Side-chain choices in a nanobody against FRMD4A

Our target is human FERM domain-containing protein 4A (FRMD4A): RRCQVHLLDDRKLELLVQPKLLAKELLDLVASHFNLKEKEYFGIAFTDETGHLNWLQLDRRVLEHDFPKKSGPVVLYFCVRFYIESISYLKDNATIELFFLNAKSCIYKELIDVDSEVVFELASYILQEAKGDFSSNEVVRSDLKKLPALPTQALKEHPSLAYCEDRVIEHYKKLNGQTRGQAIVNYMSIVESLPTYGVHYYAVKDKQGIPWWLGLSYKGIFQYDYHDKVKPRKIFQWRQLENLYFREKKFSVEVHDPRRASVTRRTFGHSGIAVHTWYACPALIKSIWAMAISQHQFYLDRK

The starting nanobody, numbered sequentially like the target, is: DVQLVESGGGLVQPGGSLRLSCAASGFTFSSYIVGWFRQAPGKEREFIGAISGSGGSTYYAVSEKGRFTISRDNSKNTLYLQMNSLRPEDTAVYYCAKSEFQYIYRIGRRLEQMDVWGQGTLVTVSS

The predicted pose of the binder on its target:
């Protein structure tokens, strides 16, 4: 079957995938293309027929996944699947560069919530990394038209493109003498501090039908008001969780709360345990389930 | 209408074996996690183990140490507990229970939040 693997630099890798090829073998092939050794942070994703992002399971055959039933090649995406606190924990420059490319893509595509002035500062690091030191206003304005540095949302929040460019120039002038590597580190330090960075969000509902965002990461499971992906309403760290459950349209977590046990005492089979349940279509619940297990395994591997 | 009925309890000598059954009715048995618990006189209810709806995944309390085996027969709507090398401290009322869920991923040590419980069957281990 023909497959297109979209890479983090907007290039495509065209492949003819045989029925027996394992997802792990495909990941290894893509990783070798980048001379990438630290493969554990990356995965291969696809969009299912319901429009939800899913990840290839490394121990399964590529063609056994539930791809959309339409003509043409299977569309796959090579991306960061497992985020970490800081790129300072990464061993190889190839890995750091892929995390940088992933972060730039997320910012430009507006997948990360970020204030405009922070966007302008980030754009200055993109310029320093790609072009070196500031030379002139005219060169910067030309370069910003060519580089995916300013997402549309940031531009429309201000009176003109020129205003935004001037803000970037002000930040950029301060960076004189920074190396390409230092610019990447500074860029990533800012992005890693953003509340929405590194979180996989899923649109779910509670038992009453109220919509929420459910966020999954190496830090745990988070519940957000549907209109606020930044500040979680509930936080379930991995160490607080006892069990995860799922059935058809339901996903649930059991949370151990010792403080609740000391306040209430004689509930048979329920001492200090609370259950939280969310609902979505079966395909999305399966995606949440798979991501939750994988994120907890990643947490355990780094613990 | 949902019902779980334990059977197979009784008096057994130390070192003996016993097989408990739990007959399920009023729900699609294969769609739910089921498990075994026990309660000795004067003690809190203790988790023994649980098994997924399909029967593909089992897990046991650490204290059990391999003497007990949980299985299910979805064609007979029956959950089983095979108990071997029984000791006097295994004397308890044994309960089966049903979750509202089909799949479990264990992070901690406890399985809580069963929604339906059986009446229990008494096992006495005594010479």
């Amino acid at each position: 079957r023909r497959c297109q693997v979209h890479l983090l630099d907007d290039r495509k890798l065209e492949l003819l995938v045989q029925p027996k090829l394992l997802a792990k073998e495909l990941l290894d092939l893509v990783a070798s293309h980048f001379n990438l050794k630290e493969k554990e942070y990356f995965g291969i994703a696809f969009t299912d027929e319901t429009g939800h992002l899913n990840w290839l399971q490394l121990d399964r055959r590529v063609l056994e996944h539930d791809f959309p039933k339409k003509s043409g090649p299977v569309v796959l995406y090579f991306c960061v699947r497992f985020y970490i606190e800081s790129i300072s924990y990464l061993k190889d420059n190839a890995t750091i560069e892929l995390f940088f490319l992933n972060a730039k893509s997320c910012i430009y595509k507006e997948l990360i919530d970020v204030d405009s002035e922070v966007v302008f500062e980030l754009a200055s690091y993109i310029l320093q990394e790609a072009k070196g030191d500031f030379s002139s206003n005219e060169v910067v304005r030309s370069d910003l038209k060519k580089l995916p540095a300013l997402p549309t949302q940031a531009l429309k929040e201000h009176p003109s493109l020129a205003y935004c460019e001037d803000r970037v120039i002000e930040h950029y002038k301060k960076l004189n003498g920074q190396t390409r590597g230092q610019a990447i580190v500074n860029y990533m330090s800012i992005v890693e501090s953003l509340p929405t960075y590194g979180v996989h969000y899923y649109a779910v509902k509670d038992k009453q039908g109220i919509p929420w965002w459910l966020g999954l990461s190496y830090k745990g499971i988070f519940q957000y008001d549907y209109h606020d992906k930044v500040k979680p309403r509930k936080i379930f760290q991995w160490r607080q969780l006892e069990n995860l459950y799922f059935r058809e349209k339901k996903f649930s977590v059991e949370v151990h709360d010792p403080r609740r046990a000391s306040v209430t005492r004689r509930t048979f089979g329920h001492s200090g345990i609370a259950v939280h349940t969310w609902y979505a279509c079966p395909a999305l619940i399966k995606s949440i389930w798979a991501m939750a297990i994988s994120q907890h395994q990643f947490y355990l591997d780094r613990k | 209408d949902v019902q779980l009925v334990e059977s197979g309890g009784g008096l057994v000598q130390p070192g003996g074996s016993l097989r408990l059954s739990c007959a399920a009715s009023g729900f699609t048995f294969s769609s739910y996690i089921v498990g075994w618990f026990r309660q000795a006189p004067g003690k809190e209810r203790e988790f023994i183990g649980a098994i997924s709806g399909s029967g593909g995944s089992t897990y046991y309390a650490v204290s059990e140490k391999g003497r007990f085996t949980i299985s299910r027969d979805n064609s007979k709507n029956t959950l089983y507990l095979q108990m071997n090398s029984l000791r006097p401290e295994d004397t308890a009322v044994y309960y089966c229970a049903k979750s509202e869920f089909q799949y479990i991923y264990r992070i901690g040590r406890r399985l809580e939040q069963m929604d339906v419980w059986g009446q229990g069957t008494l096992v006495t281990v005594s010479s």

Every structure and outcome here comes from computational prediction, and none from an experiment.

We begin with Y59T+I104V+L111A. In the nanobody, Y59 of CDR2 has no consistent partner, while in CDR3, I104 rests against the target's N243 and Y245 and L111 grazes the same pair. The calculation strongly disfavors this candidate and gives no reliable placement for it. Shortening residue 104 may remove useful packing, but the three replacements cannot be separated. The starting design remains our template.

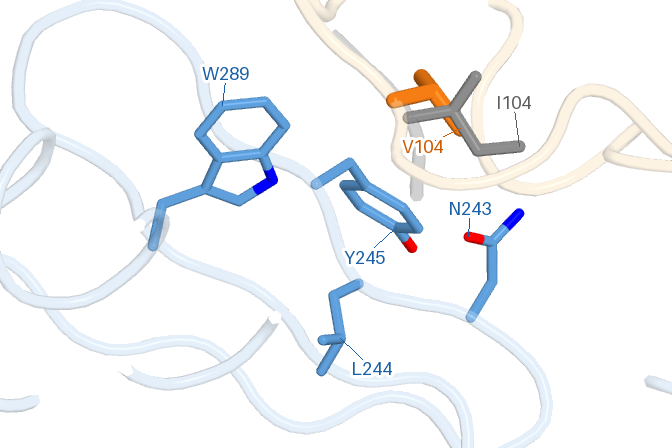
I104V beside the target's N243 and Y245, with the old side chain gray, the new one orange and target residues blue. These views use one predicted model apiece and draw its polar contacts as dashes; the discussion ignores those that don't recur across predictions.

Next comes E100K+Y103W+E112Y, all in CDR3. E100 forms a salt bridge with the target's K250, Y103 pairs backbones with target F246 and leans on F246 and W289, and E112 has a backbone hydrogen bond to target Y245. This candidate is predicted to bind far worse, and we set it aside. With no dependable structure, we can only suspect repulsion between lysines or crowding by the tryptophan.

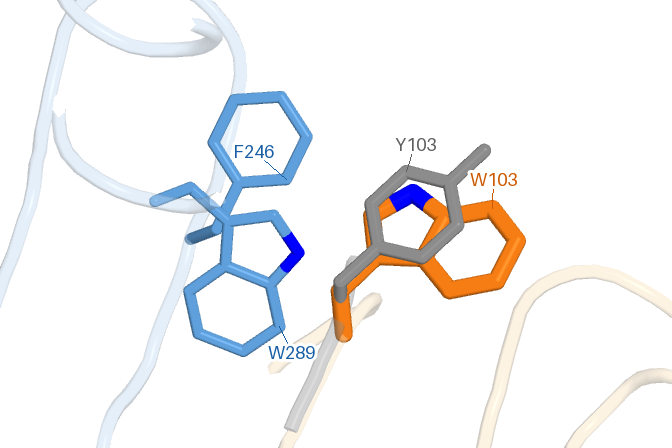
Y103W near the target's F246 and W289.

Now consider F101Y+L111V+Q113R. F101 lies across the target's strand residues Y245, F246, R247, K250 and S252. L111 makes only its glancing contacts, and Q113 touches target E254 and V275. The calculation favors this combination, which becomes the template. Y101 keeps most of the ring's packing and adds a hydrogen bond to target S252. V111 stays peripheral, and R113 gains a backbone hydrogen bond to target Y245. Either bond may help, apparently outweighing a lost contact between framework R45 and target F268.

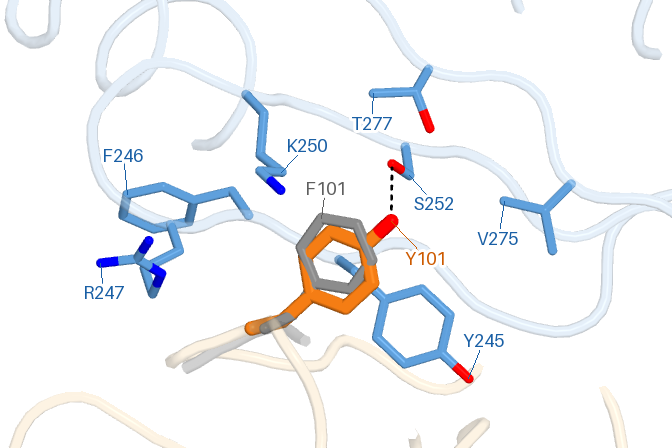
F101Y among the target's Y245, F246, K250 and S252.

In Y103V+I107N, we replace the ring lying against target F246 and W289, along with an isoleucine that nestles among target W238, L241, L244 and H296 and pairs backbones with E242. The pair is predicted to destabilize the complex greatly, so the template stands. No trustworthy arrangement emerges. A polar amide probably suits that largely hydrophobic pocket poorly, although the valine could also contribute.

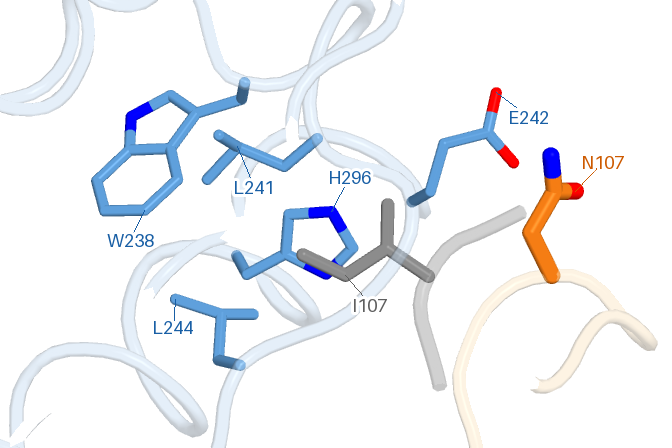
I107N with the target's W238, L241, L244 and H296.

What about Y105L+I107F? I107 occupies that same pocket. Y105 pairs backbones with target L244, lies against it and the helical residues W289, I293 and H296, and hydrogen bonds to H296. The candidate is predicted to bind worse and is dropped. The nanobody now sits differently: L105 takes over the pocket, leaving F107 without a stable partner. This suggests that the original pair helps hold the loop in register.

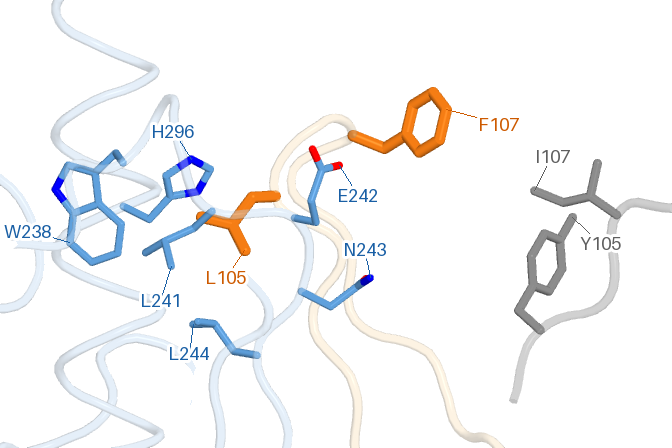
Y105L+I107F near the target's W238, L244 and H296, with the old binder overlaid on the new pose.

With I107F+R113I, we change the pocket isoleucine and an arginine that contacts target Y245 and V275. Predicted binding is about the same, and we keep the template. F107 stays at the pocket, losing target W238 but adding contact with N243, while I113 rests on target Y245. Elsewhere, nanobody E44 and R109 gain salt bridges and R110 loses contacts, so the changes may cancel. Phenylalanine can evidently fit here when Y105 is present.

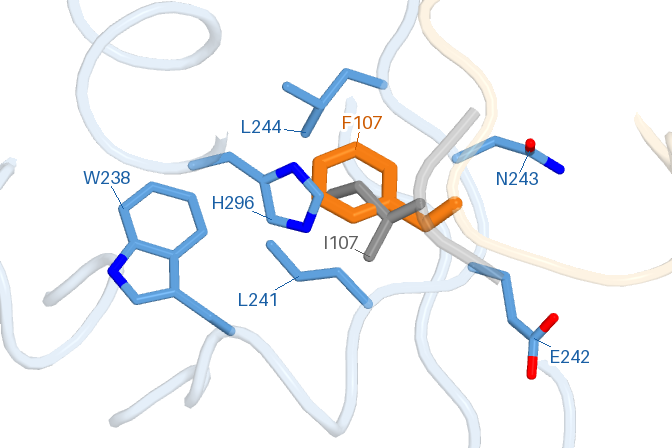
I107F among the target's W238, L241, N243 and L244.

Take Y103E+I107L. Again, the tyrosine lies against target F246 and W289, and the isoleucine sits between target W238, L241, L244 and H296. This candidate is predicted to stabilize the complex, and both replacements carry forward. E103 preserves the backbone pairing and both packing partners, so an aromatic ring seems dispensable there. L107 retains the pocket contacts and also presses against target E242 and N243. Leucine's branching may fit more snugly, though we cannot credit either replacement alone.

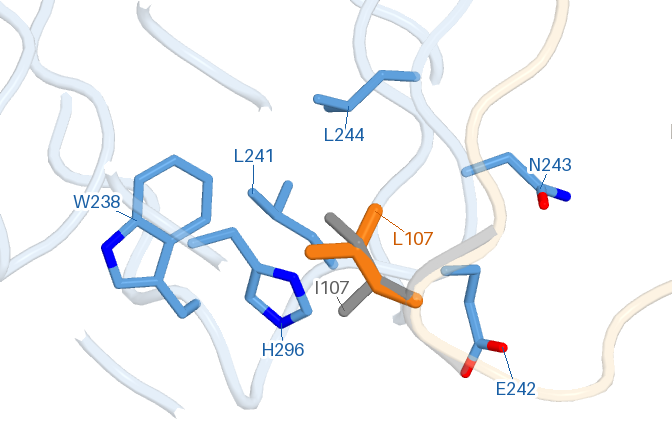
I107L with the target's W238, L241, E242, N243 and L244.

We turn to E112K, which reverses the charge of a residue resting on target Y245. The calculation disfavors it, and the glutamate stays. The lysine still touches Y245 but forms no salt bridge of its own. Nanobody R110 gains one with target E242 while losing a backbone hydrogen bond to N243, and nanobody R113 gains a hydrogen bond to target H270. These mixed changes do not clearly explain the result.

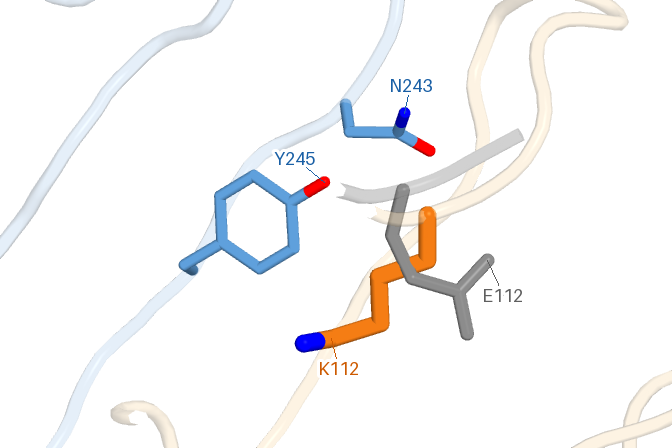
E112K beside the target's N243 and Y245.

Y105M puts a flexible side chain in place of the ring that meets target L244, W289, I293 and H296. It is predicted to bind worse, so we retain tyrosine. Methionine keeps those neighbors and the backbone pairing, but the hydrogen bond to H296 disappears, and nanobody E103 and L107 lose some packing. A rigid ring with a hydroxyl probably both engages the helix and steadies the surrounding loop.

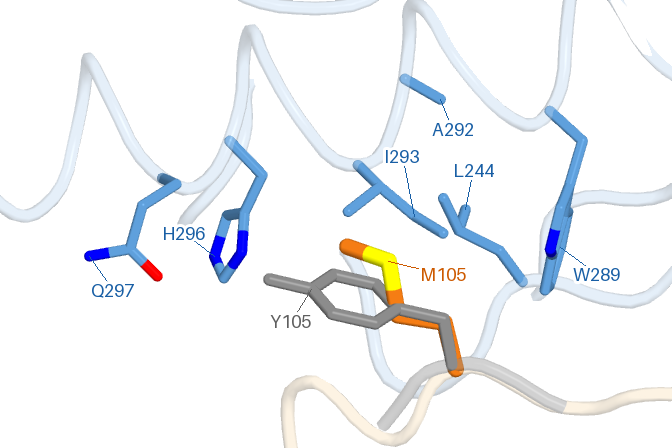
Y105M with the target's L244, W289, I293, H296 and Q297.

E112L swaps the glutamate against target Y245 for a hydrophobic residue. The prediction is essentially unchanged, as is our template. Leucine also rests on Y245, while nanobody R113 gains contact with target E254 and nanobody R110 loses its backbone hydrogen bond to target N243. Simply removing the negative charge seems to offer little.

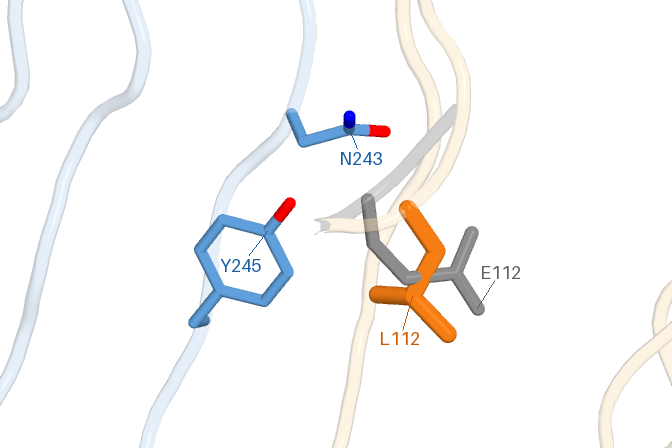
E112L next to the target's N243 and Y245.

E112R gives that same position, where glutamate touches target Y245, a long basic side chain. This candidate is predicted to bind better and becomes the template. R112 forms salt bridges with target E242 and E254, makes a backbone hydrogen bond to Y245 and reaches I273. Nanobody R110 gives up its contacts with E242 and I273, while I33 in CDR1 now meets target Y245. Since lysine is disfavored, charge alone is an unlikely explanation. Arginine's reach and broad guanidinium group probably let it span both acids.

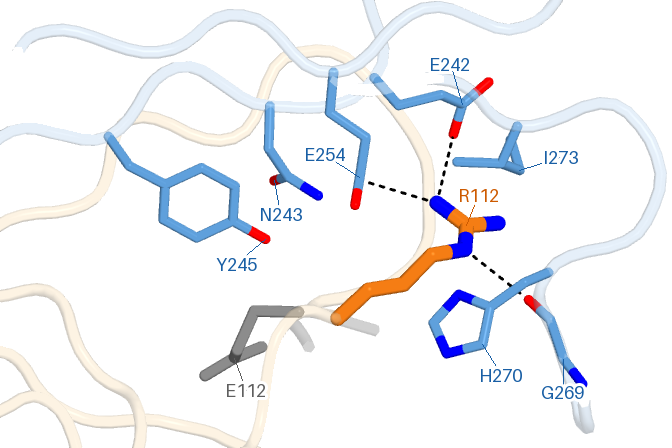
E112R among the target's E242, Y245, E254 and I273.

Our next candidate is E103I+R113M. E103 pairs backbones with target F246 and touches W289, and R113 now lies against target Y245, E254 and V275. The calculation strongly disfavors the pair, and neither replacement is kept. There is no reliable complex to inspect. An earlier candidate tolerates a hydrophobic residue at 113, which casts some suspicion on isoleucine at 103 without proving it responsible.

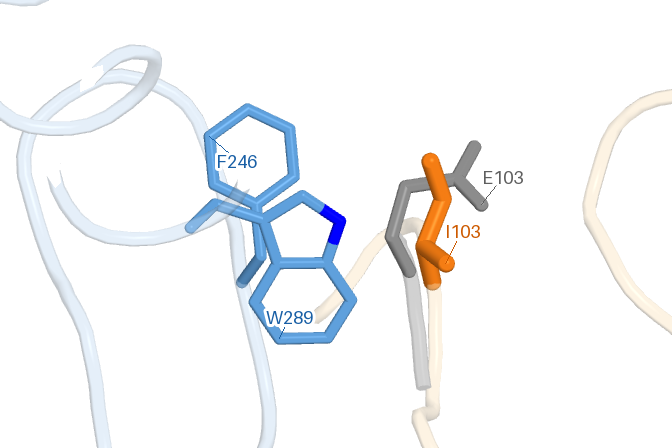
E103I near the target's F246 and W289.

In I104A+L107H, we trim the isoleucine that covers target N243 and Y245 and exchange the leucine in the pocket lined by target W238, L241 and L244. Predicted binding is far worse, and the template holds. A104 loses N243, while H107 keeps its backbone pairing but loses W238, N243 and L244. The nanobody's CDR1 also loses a hydrogen bond to target R247 and its contact with Y245. Poorer packing at both replaced positions is a plausible cause.

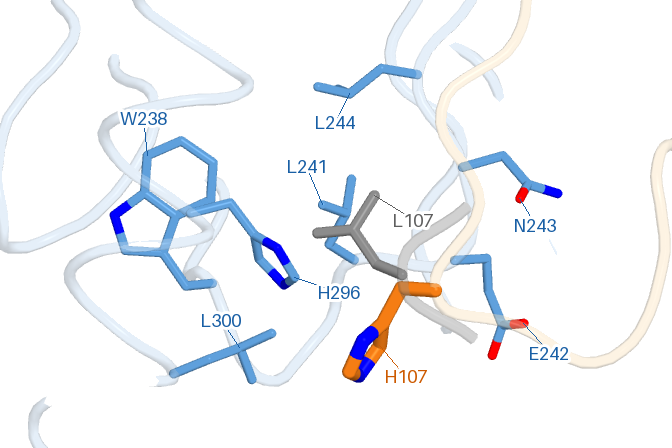
L107H with the target's W238, L241, L244 and H296.

Y101I replaces the ring that spreads over target Y245, F246, K250 and S252 and hydrogen bonds to S252. This single replacement is predicted to destabilize the complex severely, so tyrosine stays. The nanobody cannot be placed with confidence. A short, branched side chain presumably cannot cover the surface as a flat ring does, and it has no hydroxyl to offer.

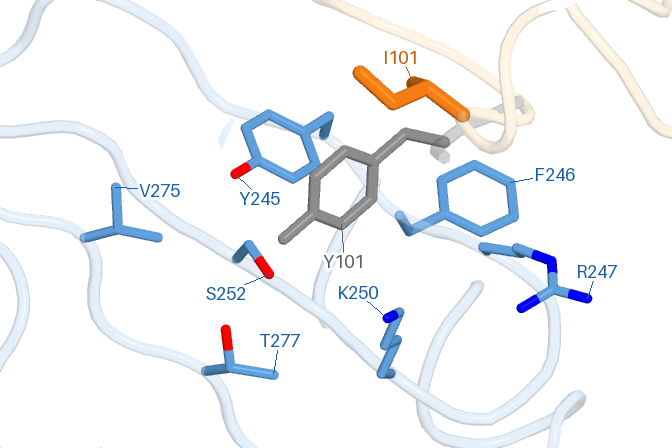
Y101I among the target's Y245, F246, K250 and S252.

The best design of the series carries F101Y+Y103E+I107L+L111V+E112R+Q113R. It has a confidently modelled interface and is predicted to bind far better than the start. Its sequence is: DVQLVESGGGLVQPGGSLRLSCAASGFTFSSYIVGWFRQAPGKEREFIGAISGSGGSTYYAVSEKGRFTISRDNSKNTLYLQMNSLRPEDTAVYYCAKSEYQEIYRLGRRVRRMDVWGQGTLVTVSS

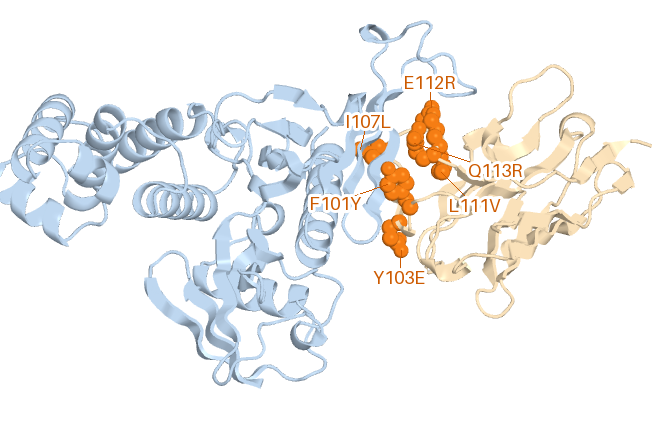
The final complex, with the target pale blue, the nanobody pale orange and side chains that differ from the start as orange spheres.

So what does this target want? The predictions favor a CDR3 that pairs its backbone with the target strand at E242, L244 and F246, with some support from CDR1. Along that loop, they favor tyrosine at 101 to cover the strand surface, tyrosine at 105 to meet the helix, and a hydrophobic residue such as leucine at 107 to fill the pocket. Isoleucine at 104 supplies packing in between, and arginine at 112 bridges the target's E242 and E254. Nanobody position 103 accommodates tyrosine or glutamate, and 113 appears fairly tolerant.

The predictions argue directly against isoleucine at 101, methionine at 105 and lysine at 112. More tentatively, because these replacements come only in combinations, they also discourage reversing the charge at 100, putting tryptophan, valine or isoleucine at 103, shrinking 104, and placing a polar side chain at 107.